Client: The target is the UPF0102 protein DES45_104417 from Hyphomicrobiales: MRNALERRRATFLRGLGAERVALLFLLMKGYRPLARRYAAAGGEIDLIVMRGDTIAFVEVKARGLMDDALAAITPAKRRRFSRAARAWLSRHPWAATKTWRADAVFVAPRRWPRHLPAAFELEMS

The starting binder is a nanobody, numbered sequentially along its chain: QVQLQESGGGLEQPGGSLRLSCATSGVDFEDSIIGWYRQAPGKQRELVATFFFFGFTGYADFVEGRFTISRDNAKNTVYLQMNGLRPEDTAVYYCHALEFDLDALRVTDYWGQGTQVTVSS

Here is the predicted structure of the unmutated complex.
Amino acid sequence: MRNALERRRATFLRGLGAERVALLFLLMKGYRPLARRYAAAGGEIDLIVMRGDTIAFVEVKARGLMDDALAAITPAKRRRFSRAARAWLSRHPWAATKTWRADAVFVAPRRWPRHLPAAFELEMS
Amino acid sequence: QVQLQESGGGLEQPGGSLRLSCATSGVDFEDSIIGWYRQAPGKQRELVATFFFFGFTGYADFVEGRFTISRDNAKNTVYLQMNGLRPEDTAVYYCHALEFDLDALRVTDYWGQGTQVTVSS
């Protein structure tokens, strides 16, 4: 059952946009931002964040059911995403000693974001 | 200068209750995320509960509805009401404030000194 507070929450989240909602959620989980909307090598990564020894390259999905949104990350998209991740890593040699992971964050109206660590494998070679 | 001061910890029996307080100064409640973390001996510090703007709250799964975060803006104080305490809740509880500028990608963490919560077995 929704109430006025939950409606205000939903309106606030929509006003920020899905990417910023995802970033705020990741900040709460201890991640810190390294890049936003990174584009390179014909691919794009919505967020690049770090927590401890892990660098997460993050795809933000703003709509649809989680299973459908995850299926929409096609092999071709994963390849483009991975190219962008490799490009970012080549420009940040300090990151070579970290663990690299591809994550997804699902943002839907009136719901907490859901973070799926290791949503797919990065193609690093 | 941001300052965070926790209080309200102590020794309790299983099933008991405690109310933690975090008095803040130098924190802009509208532009900060304020929450509670805990650290048990030999474990990593973990999120317990987070308070956002306009009544937004988040809880770790292990809370299972037992804890409630709230705030009193007039007193610049954030609270954690802890009910149904269990021995595994034994930890140092830290108040945390996160200052951020999402466009500049700038994030600064502030931590309190911590308050011990001990739940006897």

Where do they meet?

Consultant: On a hydrophobic helical face of the target, including Leu24, Leu27 and Met28, and on a neighboring strand bearing Arg32 and Arg36. The binder's CDR2 lies toward Met28 and Phe12, while CDR3 spans helix and strand. All structures and effects here are computed predictions, and none is confirmed by experiment.

Client: What happens with p.Asp103Tyr/p.Leu105Tyr/p.Asp109Asn, in CDR3?

Consultant: This step is predicted to be strongly deleterious, so the starting design stays. The binder's Asp103 forms salt bridges with target Arg20 and Arg36, Asp109 pairs with Arg32, and Leu105 rests on the strand. Removing both charges beside these arginines may be costly, but the variant cannot be placed reliably and the substitutions are confounded.

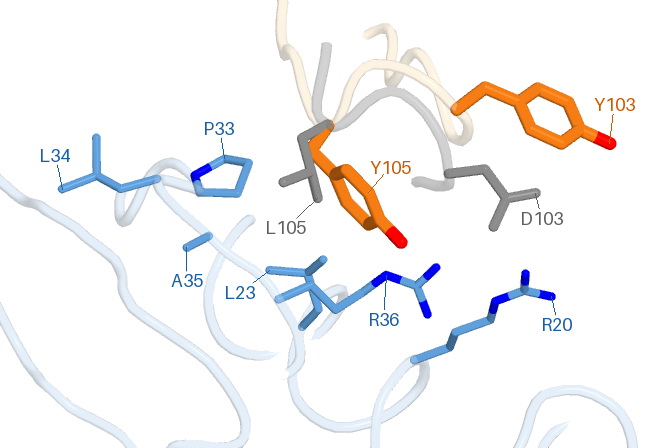
Substitutions p.Leu105Tyr/p.Asp103Tyr overlaid on the earlier pose near target Arg20, Pro33 and Arg36, with old side chains gray, new ones orange and target residues blue. Only one of the repeated predictions is pictured each time, with dashes for its possible hydrogen bonds; the discussion ignores those that don't recur across predictions.

Client: And p.Phe53Val, in CDR2?

Consultant: It is predicted to improve binding and becomes the best design so far. Where Phe53 meets target Phe12, valine meets Leu13 and Leu16. The binder's Ile33 also gains target Leu24, and Phe52 gains Val21 and Leu24. The smaller side chain may let its neighbors settle against the helix.

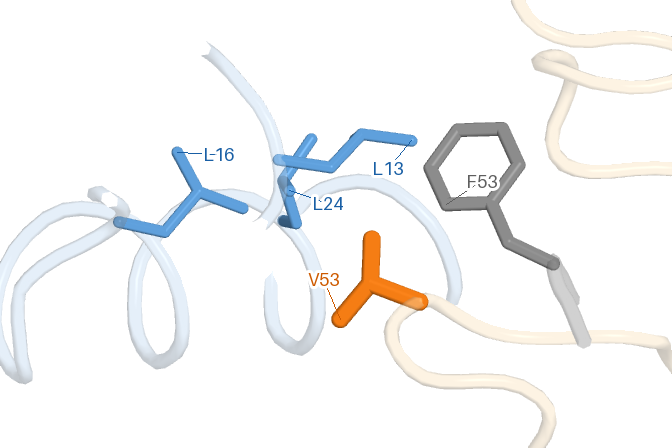
Substitution p.Phe53Val near target Leu13, Leu16 and Leu24, with the old binder overlaid on the new pose.

Client: What about p.Asp28Ala, in CDR1?

Consultant: It is predicted to be neutral and is not kept. Neither side chain makes lasting contact with the target, which probably explains why the charge is dispensable.

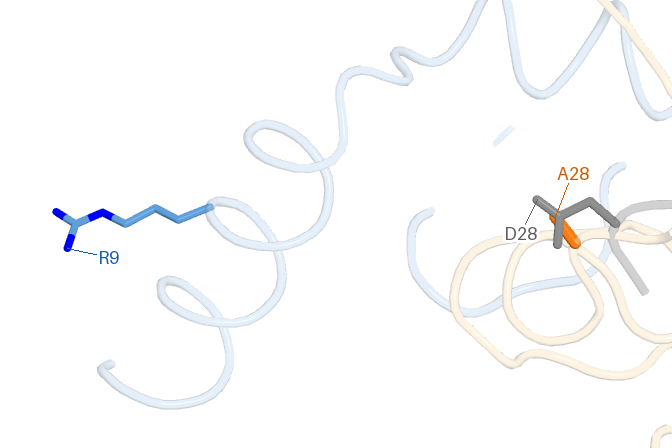
Substitution p.Asp28Ala, shown with target Arg9.

Client: How does p.Leu102Ala fare in CDR3?

Consultant: The calculation disfavors it, so leucine stays. Leu102 nestles among target Arg20, Leu23 and Leu24, whereas alanine only grazes Arg20 and Arg36. The binder's Asp103 also loses its salt bridges, and Leu105 loses target Ala35. Leucine seems both to cover a hydrophobic patch and to position the loop.

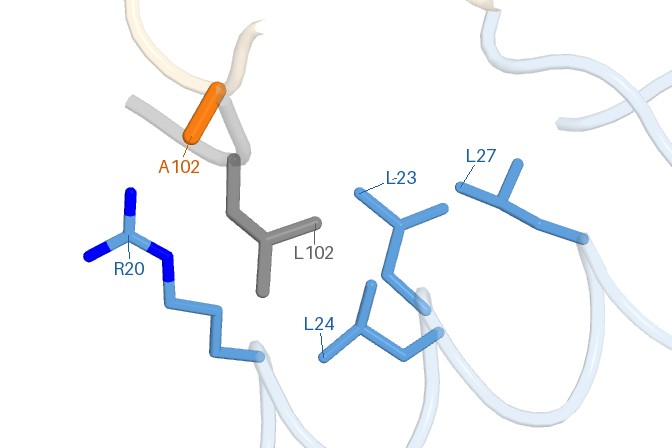
Substitution p.Leu102Ala beside target Arg20, Leu23, Leu24 and Leu27.

Client: What does p.Phe54Ile do in CDR2?

Consultant: Predicted binding is essentially unchanged, and it is not adopted. Phe54 touches target Val21, while isoleucine has no consistent partner. That contact apparently contributes little in this pose.

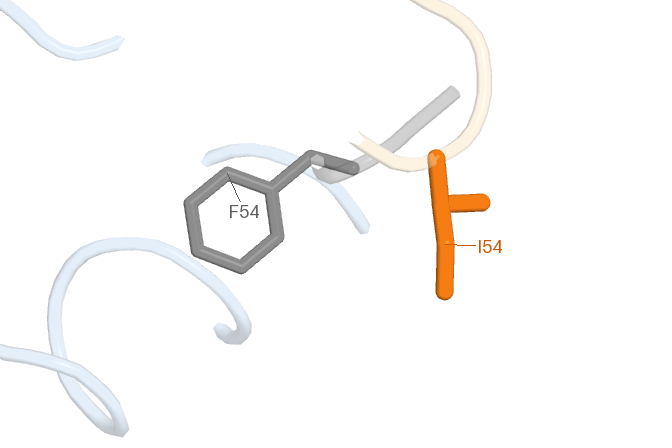
Substitution p.Phe54Ile, with the old binder overlaid on the new pose and no target residue near enough to draw.

Client: And p.Thr50Met/p.Leu98Asp, in CDR2 and CDR3?

Consultant: The pair is predicted to impair binding severely and is dropped. Thr50 lies against target Met28, and Leu98 against Leu27. Methionine might crowd the former, and aspartate would put a charge against the latter's nonpolar surface. With no dependable pose for the variant, both ideas remain conjecture.

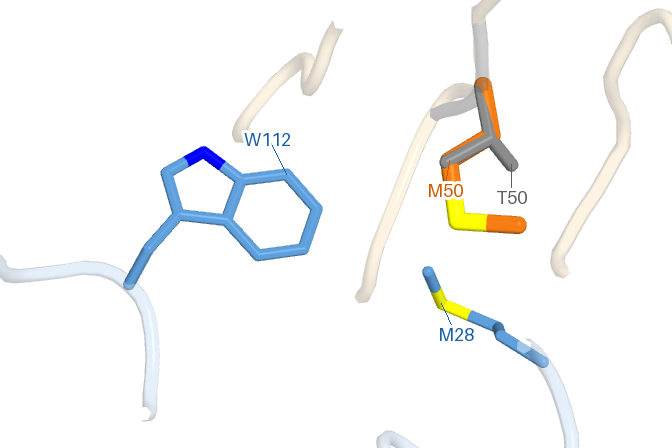
Substitution p.Thr50Met overlaid on the earlier pose near target Met28 and Trp112.

Client: What about p.Phe52Ala/p.Phe54Leu, both in CDR2?

Consultant: This step is strongly favored by the calculation and gives the best design so far. Phe52 spreads over target Val21, Leu24, Phe25, Met28, Trp112 and Pro113, while alanine keeps only Met28. The pose shifts, and position 54 leaves Val21 for Arg8, Arg9 and Phe12, with a backbone hydrogen bond to Arg9.

The hydrogen bond to the target's Met28 backbone passes from binder Tyr37 to Thr50. Binder Ile33 gains target Leu27 and Leu47 gains Lys29, although Val53 loses Leu16. Removing bulk may allow a better seating, but neither substitution can be credited alone.

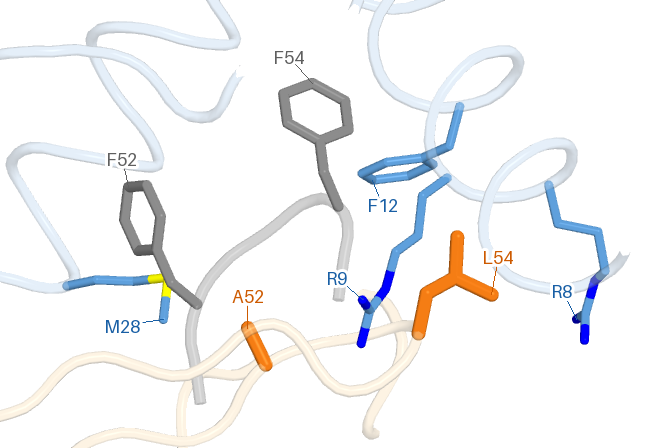
Substitutions p.Phe52Ala/p.Phe54Leu near target Arg8, Arg9, Phe12 and Met28, with the old binder overlaid on the new pose.

Client: How about p.Gly58Asn in CDR2, with p.Phe100Tyr/p.Leu105Phe in CDR3?

Consultant: Together they are predicted to be beneficial, and this is now the best design so far. Gly58 only brushes target Met28, whereas asparagine lies against it and hydrogen-bonds to its backbone. Tyr100 retains target Leu24 and Leu27. Phe105 keeps Pro33, Ala35 and Arg36 and adds Leu23, Leu34 and Leu47. Either the hydrogen bond or the wider coverage could help.

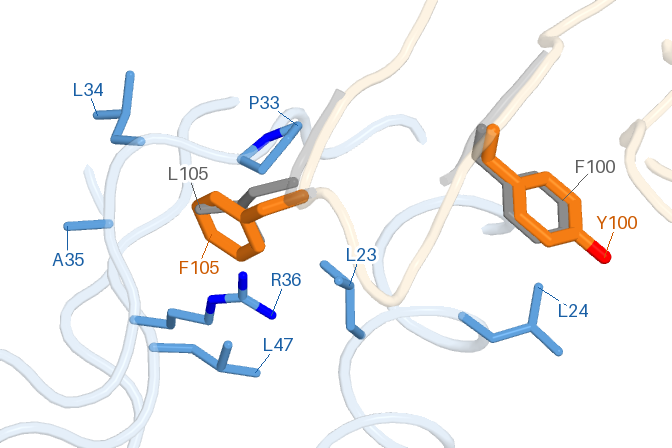
Substitutions p.Leu105Phe/p.Phe100Tyr near target Leu23, Leu24, Pro33, Arg36 and Leu47.

Client: And p.Leu54Phe/p.Phe56Lys in CDR2, with p.Leu102Ile in CDR3?

Consultant: A large loss of binding is predicted, so none is kept. Phe54 retains leucine's partners but loses the backbone hydrogen bond to target Arg9, as does binder Gly55. Phe56 touches target Arg9, Phe12, Leu13, Met28 and Trp112, but lysine holds only Met28 and Trp112. Ile102 gives up target Leu16 and Leu24. A positive charge near Arg9 and thinner hydrophobic packing could both contribute.

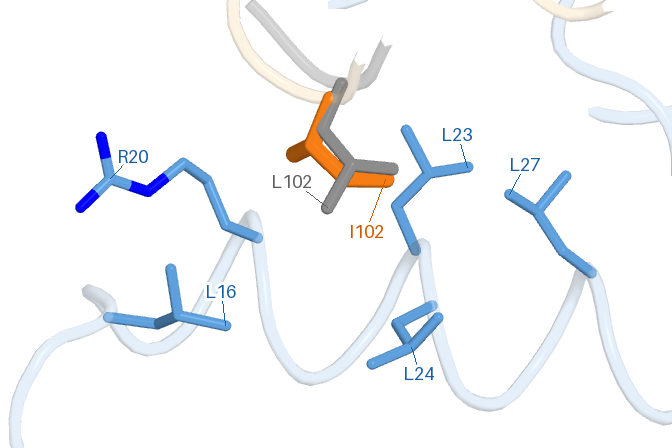
Substitution p.Leu102Ile beside target Leu16, Arg20, Leu23 and Leu24.

Client: What comes of p.Phe51Ser/p.Phe56Tyr/p.Tyr100Ala, across the same loops?

Consultant: The combination is predicted to be deleterious and is set aside. Phe51 has no regular target contact, and serine just skims Met28. Tyr56 loses target Leu13, while Ala100 loses Leu24 and scarcely reaches Leu27. Uncovering those leucines is a plausible cause, though losing Phe51 could also disturb the binder's own structure.

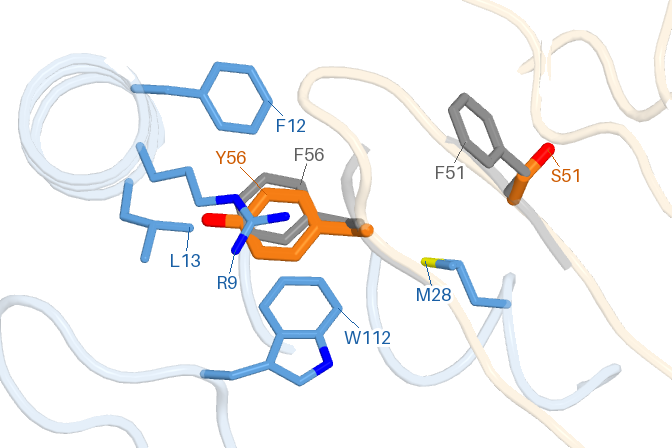
Substitutions p.Phe56Tyr/p.Phe51Ser near target Arg9, Phe12, Leu13, Met28 and Trp112.

Client: What about p.Asp109Thr, in CDR3?

Consultant: It comes out neutral in the calculation, and aspartate stays. The salt bridge to target Arg32 fades to a glancing contact, and binder Leu98 loses target Leu27. The binder's His96 gains a hydrogen bond to Arg32, which may compensate.

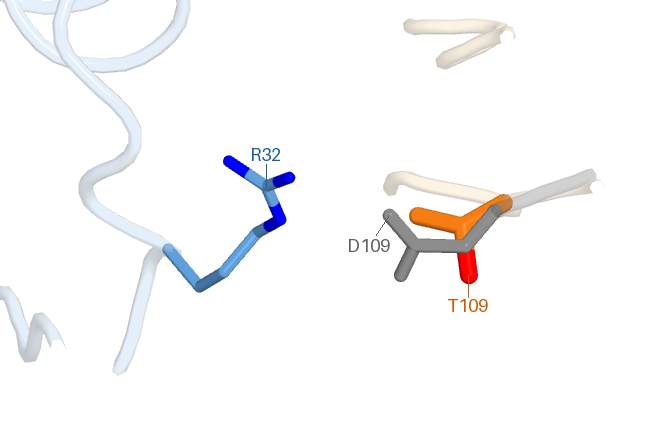
Substitution p.Asp109Thr beside target Arg32.

Client: And p.Thr50Ile, in CDR2?

Consultant: It is predicted to impair binding, so threonine remains. Isoleucine still touches target Met28 but has no hydroxyl, and the hydrogen bond to that backbone disappears. Binder Ile33 loses target Leu24, and Asn58 loses its packing against Met28. A small hydrogen-bonding side chain seems to suit this spot.

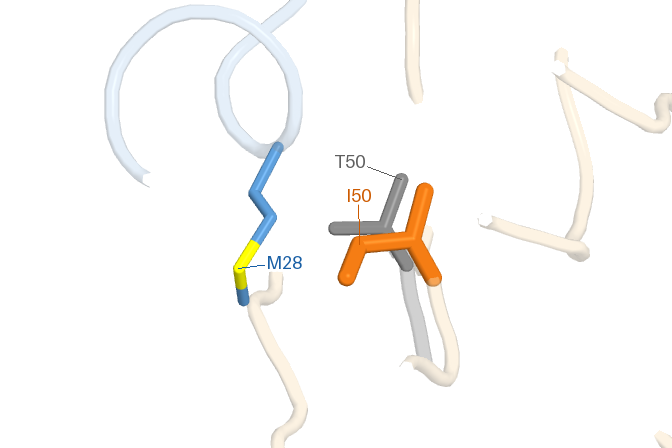
Substitution p.Thr50Ile beside target Met28.

Client: How does p.Leu54Pro/p.Leu98Val do, in CDR2 and CDR3?

Consultant: The pair is disfavored by the calculation and is not retained. Proline stays against target Arg8, Arg9 and Phe12, but the backbone hydrogen bond to Arg9 goes, and binder Val53 loses Phe12. Leu98 reaches target Leu27 and Arg32, while the shorter valine only brushes Arg32. Proline's backbone restraint or valine's reduced reach could be responsible.

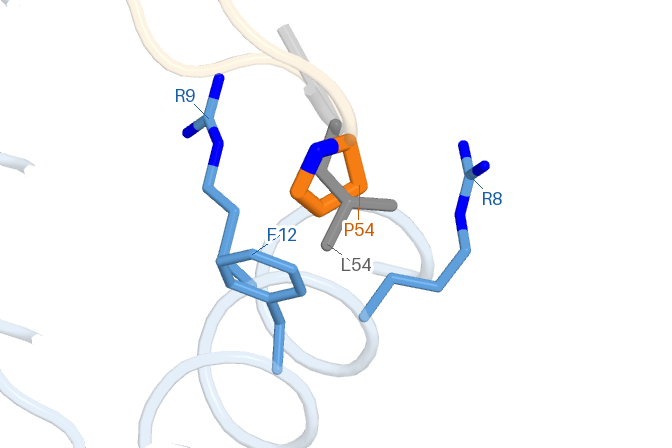
Substitution p.Leu54Pro near target Arg8, Arg9 and Phe12.

Client: What about p.Asp28Asn in CDR1, with p.Phe105Leu in CDR3?

Consultant: The predicted effect is neutral, and the best design so far stands. Binder position 28 again makes no lasting contact. Leu105 keeps target Pro33, Ala35 and Arg36 but gives up Leu23, Leu34 and Leu47. The ring's extra contacts therefore seem to add little, a reminder that more contact need not mean tighter predicted binding.

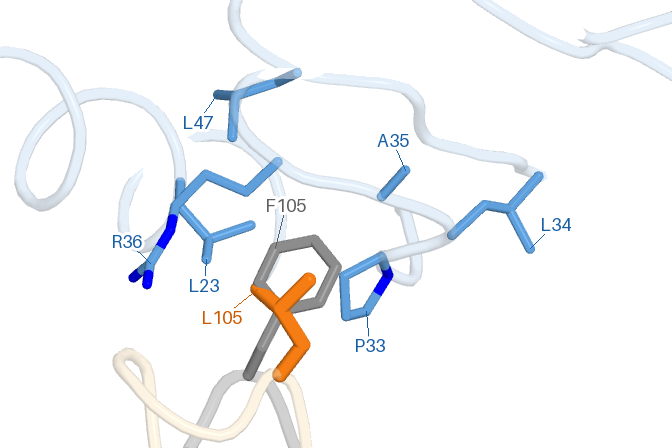
Substitution p.Phe105Leu near target Leu23, Pro33, Ala35, Arg36 and Leu47.

Client: And p.Leu102Ile/p.Phe105Lys/p.Asp109Ser, all in CDR3?

Consultant: This step is predicted to be highly deleterious and is discarded. It alters the leucine on target Leu23 and Leu24, replaces a ring with a positive charge near Arg36, and removes the acid paired with Arg32. Since threonine is tolerated at binder position 109, the other substitutions are likelier causes, but no trustworthy pose emerges to check that.

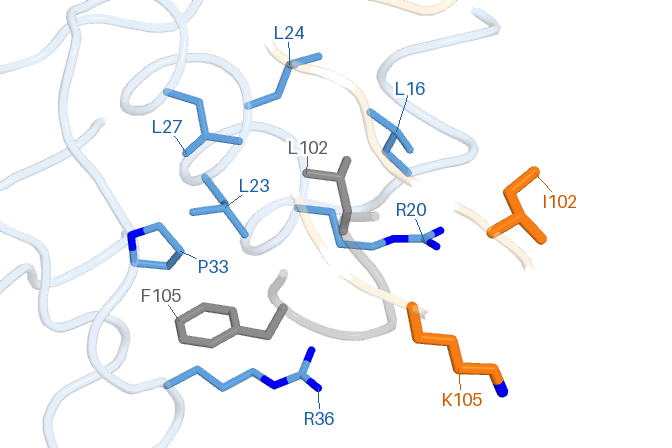
Substitutions p.Phe105Lys/p.Leu102Ile overlaid on the earlier pose near target Arg20, Leu23, Pro33 and Arg36.

Client: What does p.Tyr100Met do in CDR3?

Consultant: The calculation finds little difference, and tyrosine stays. Methionine covers the same target Leu24 and Leu27, although binder Leu102 loses its backbone hydrogen bond to Arg36. A sizable hydrophobic side chain appears sufficient here, with or without a ring.

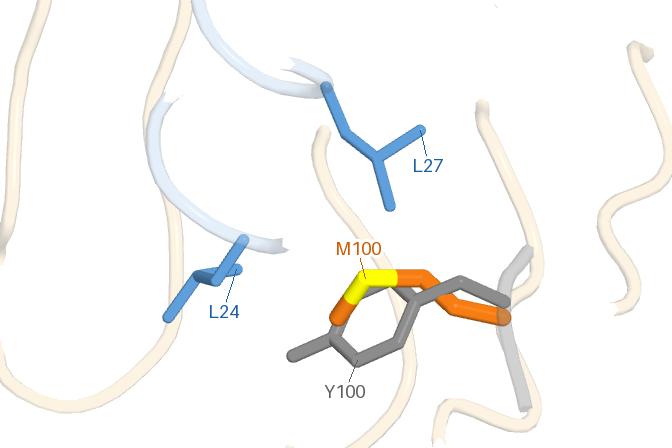
Substitution p.Tyr100Met beside target Leu24 and Leu27.

Client: And p.Phe56Val, in CDR2?

Consultant: On its own, this is predicted to weaken binding, so it is not kept. Valine retains target Arg9, Met28 and Trp112 but loses Phe12 and Leu13, and a new hydrogen bond from binder His96 to target Arg32 does not make up for it. Phenylalanine's reach seems to matter, since lysine and tyrosine here also lose Leu13.

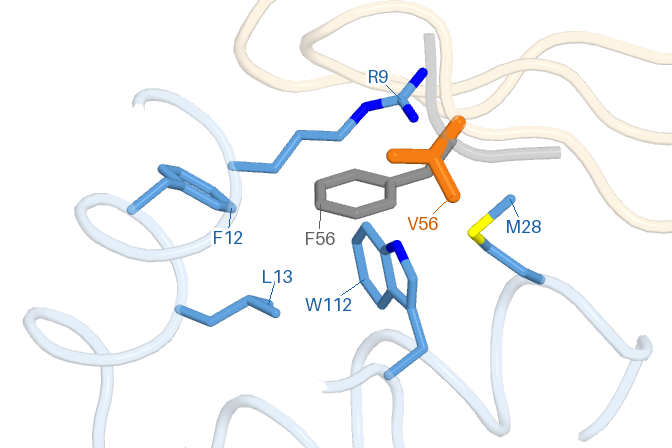
Substitution p.Phe56Val near target Arg9, Phe12, Leu13, Met28 and Trp112.

Client: Which design is best overall?

Consultant: The one carrying p.Phe52Ala/p.Phe53Val/p.Phe54Leu/p.Gly58Asn/p.Phe100Tyr/p.Leu105Phe, which is predicted to bind far better than the start, with a confidently modelled interface: QVQLQESGGGLEQPGGSLRLSCATSGVDFEDSIIGWYRQAPGKQRELVATFAVLGFTNYADFVEGRFTISRDNAKNTVYLQMNGLRPEDTAVYYCHALEYDLDAFRVTDYWGQGTQVTVSS

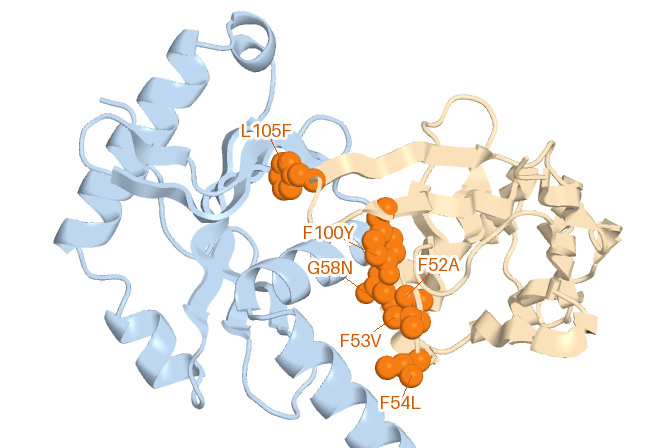
The final complex, with the target pale blue, the binder pale orange and side chains that differ from the start as orange spheres.

Client: So what does this target want from a binder?

Consultant: The predictions favor hydrophobic coverage of its helical face, supported by hydrogen bonds. In CDR2, that means compact Ala52 and Val53, Leu54 with a backbone hydrogen bond to target Arg9, and Phe56 reaching from Phe12 and Leu13 to Met28 and Trp112. The binder's Thr50 and Asn58 supply polar partners for the target's Met28 backbone, though only threonine's role is examined alone.

In CDR3, they favor Leu102 against target Leu23 and Leu24, tyrosine or methionine at 100, and leucine or phenylalanine at 105. The best design also keeps Leu98 on target Leu27 and Asp103 paired with Arg20. Binder positions 28 and 109 look more forgiving.

The calculation argues against shrinking Phe56 or Leu102 and against replacing Thr50 with a nonpolar side chain. Charges at the hydrophobic positions 56, 98 and 105 also look best avoided, although that evidence comes only from combined substitutions.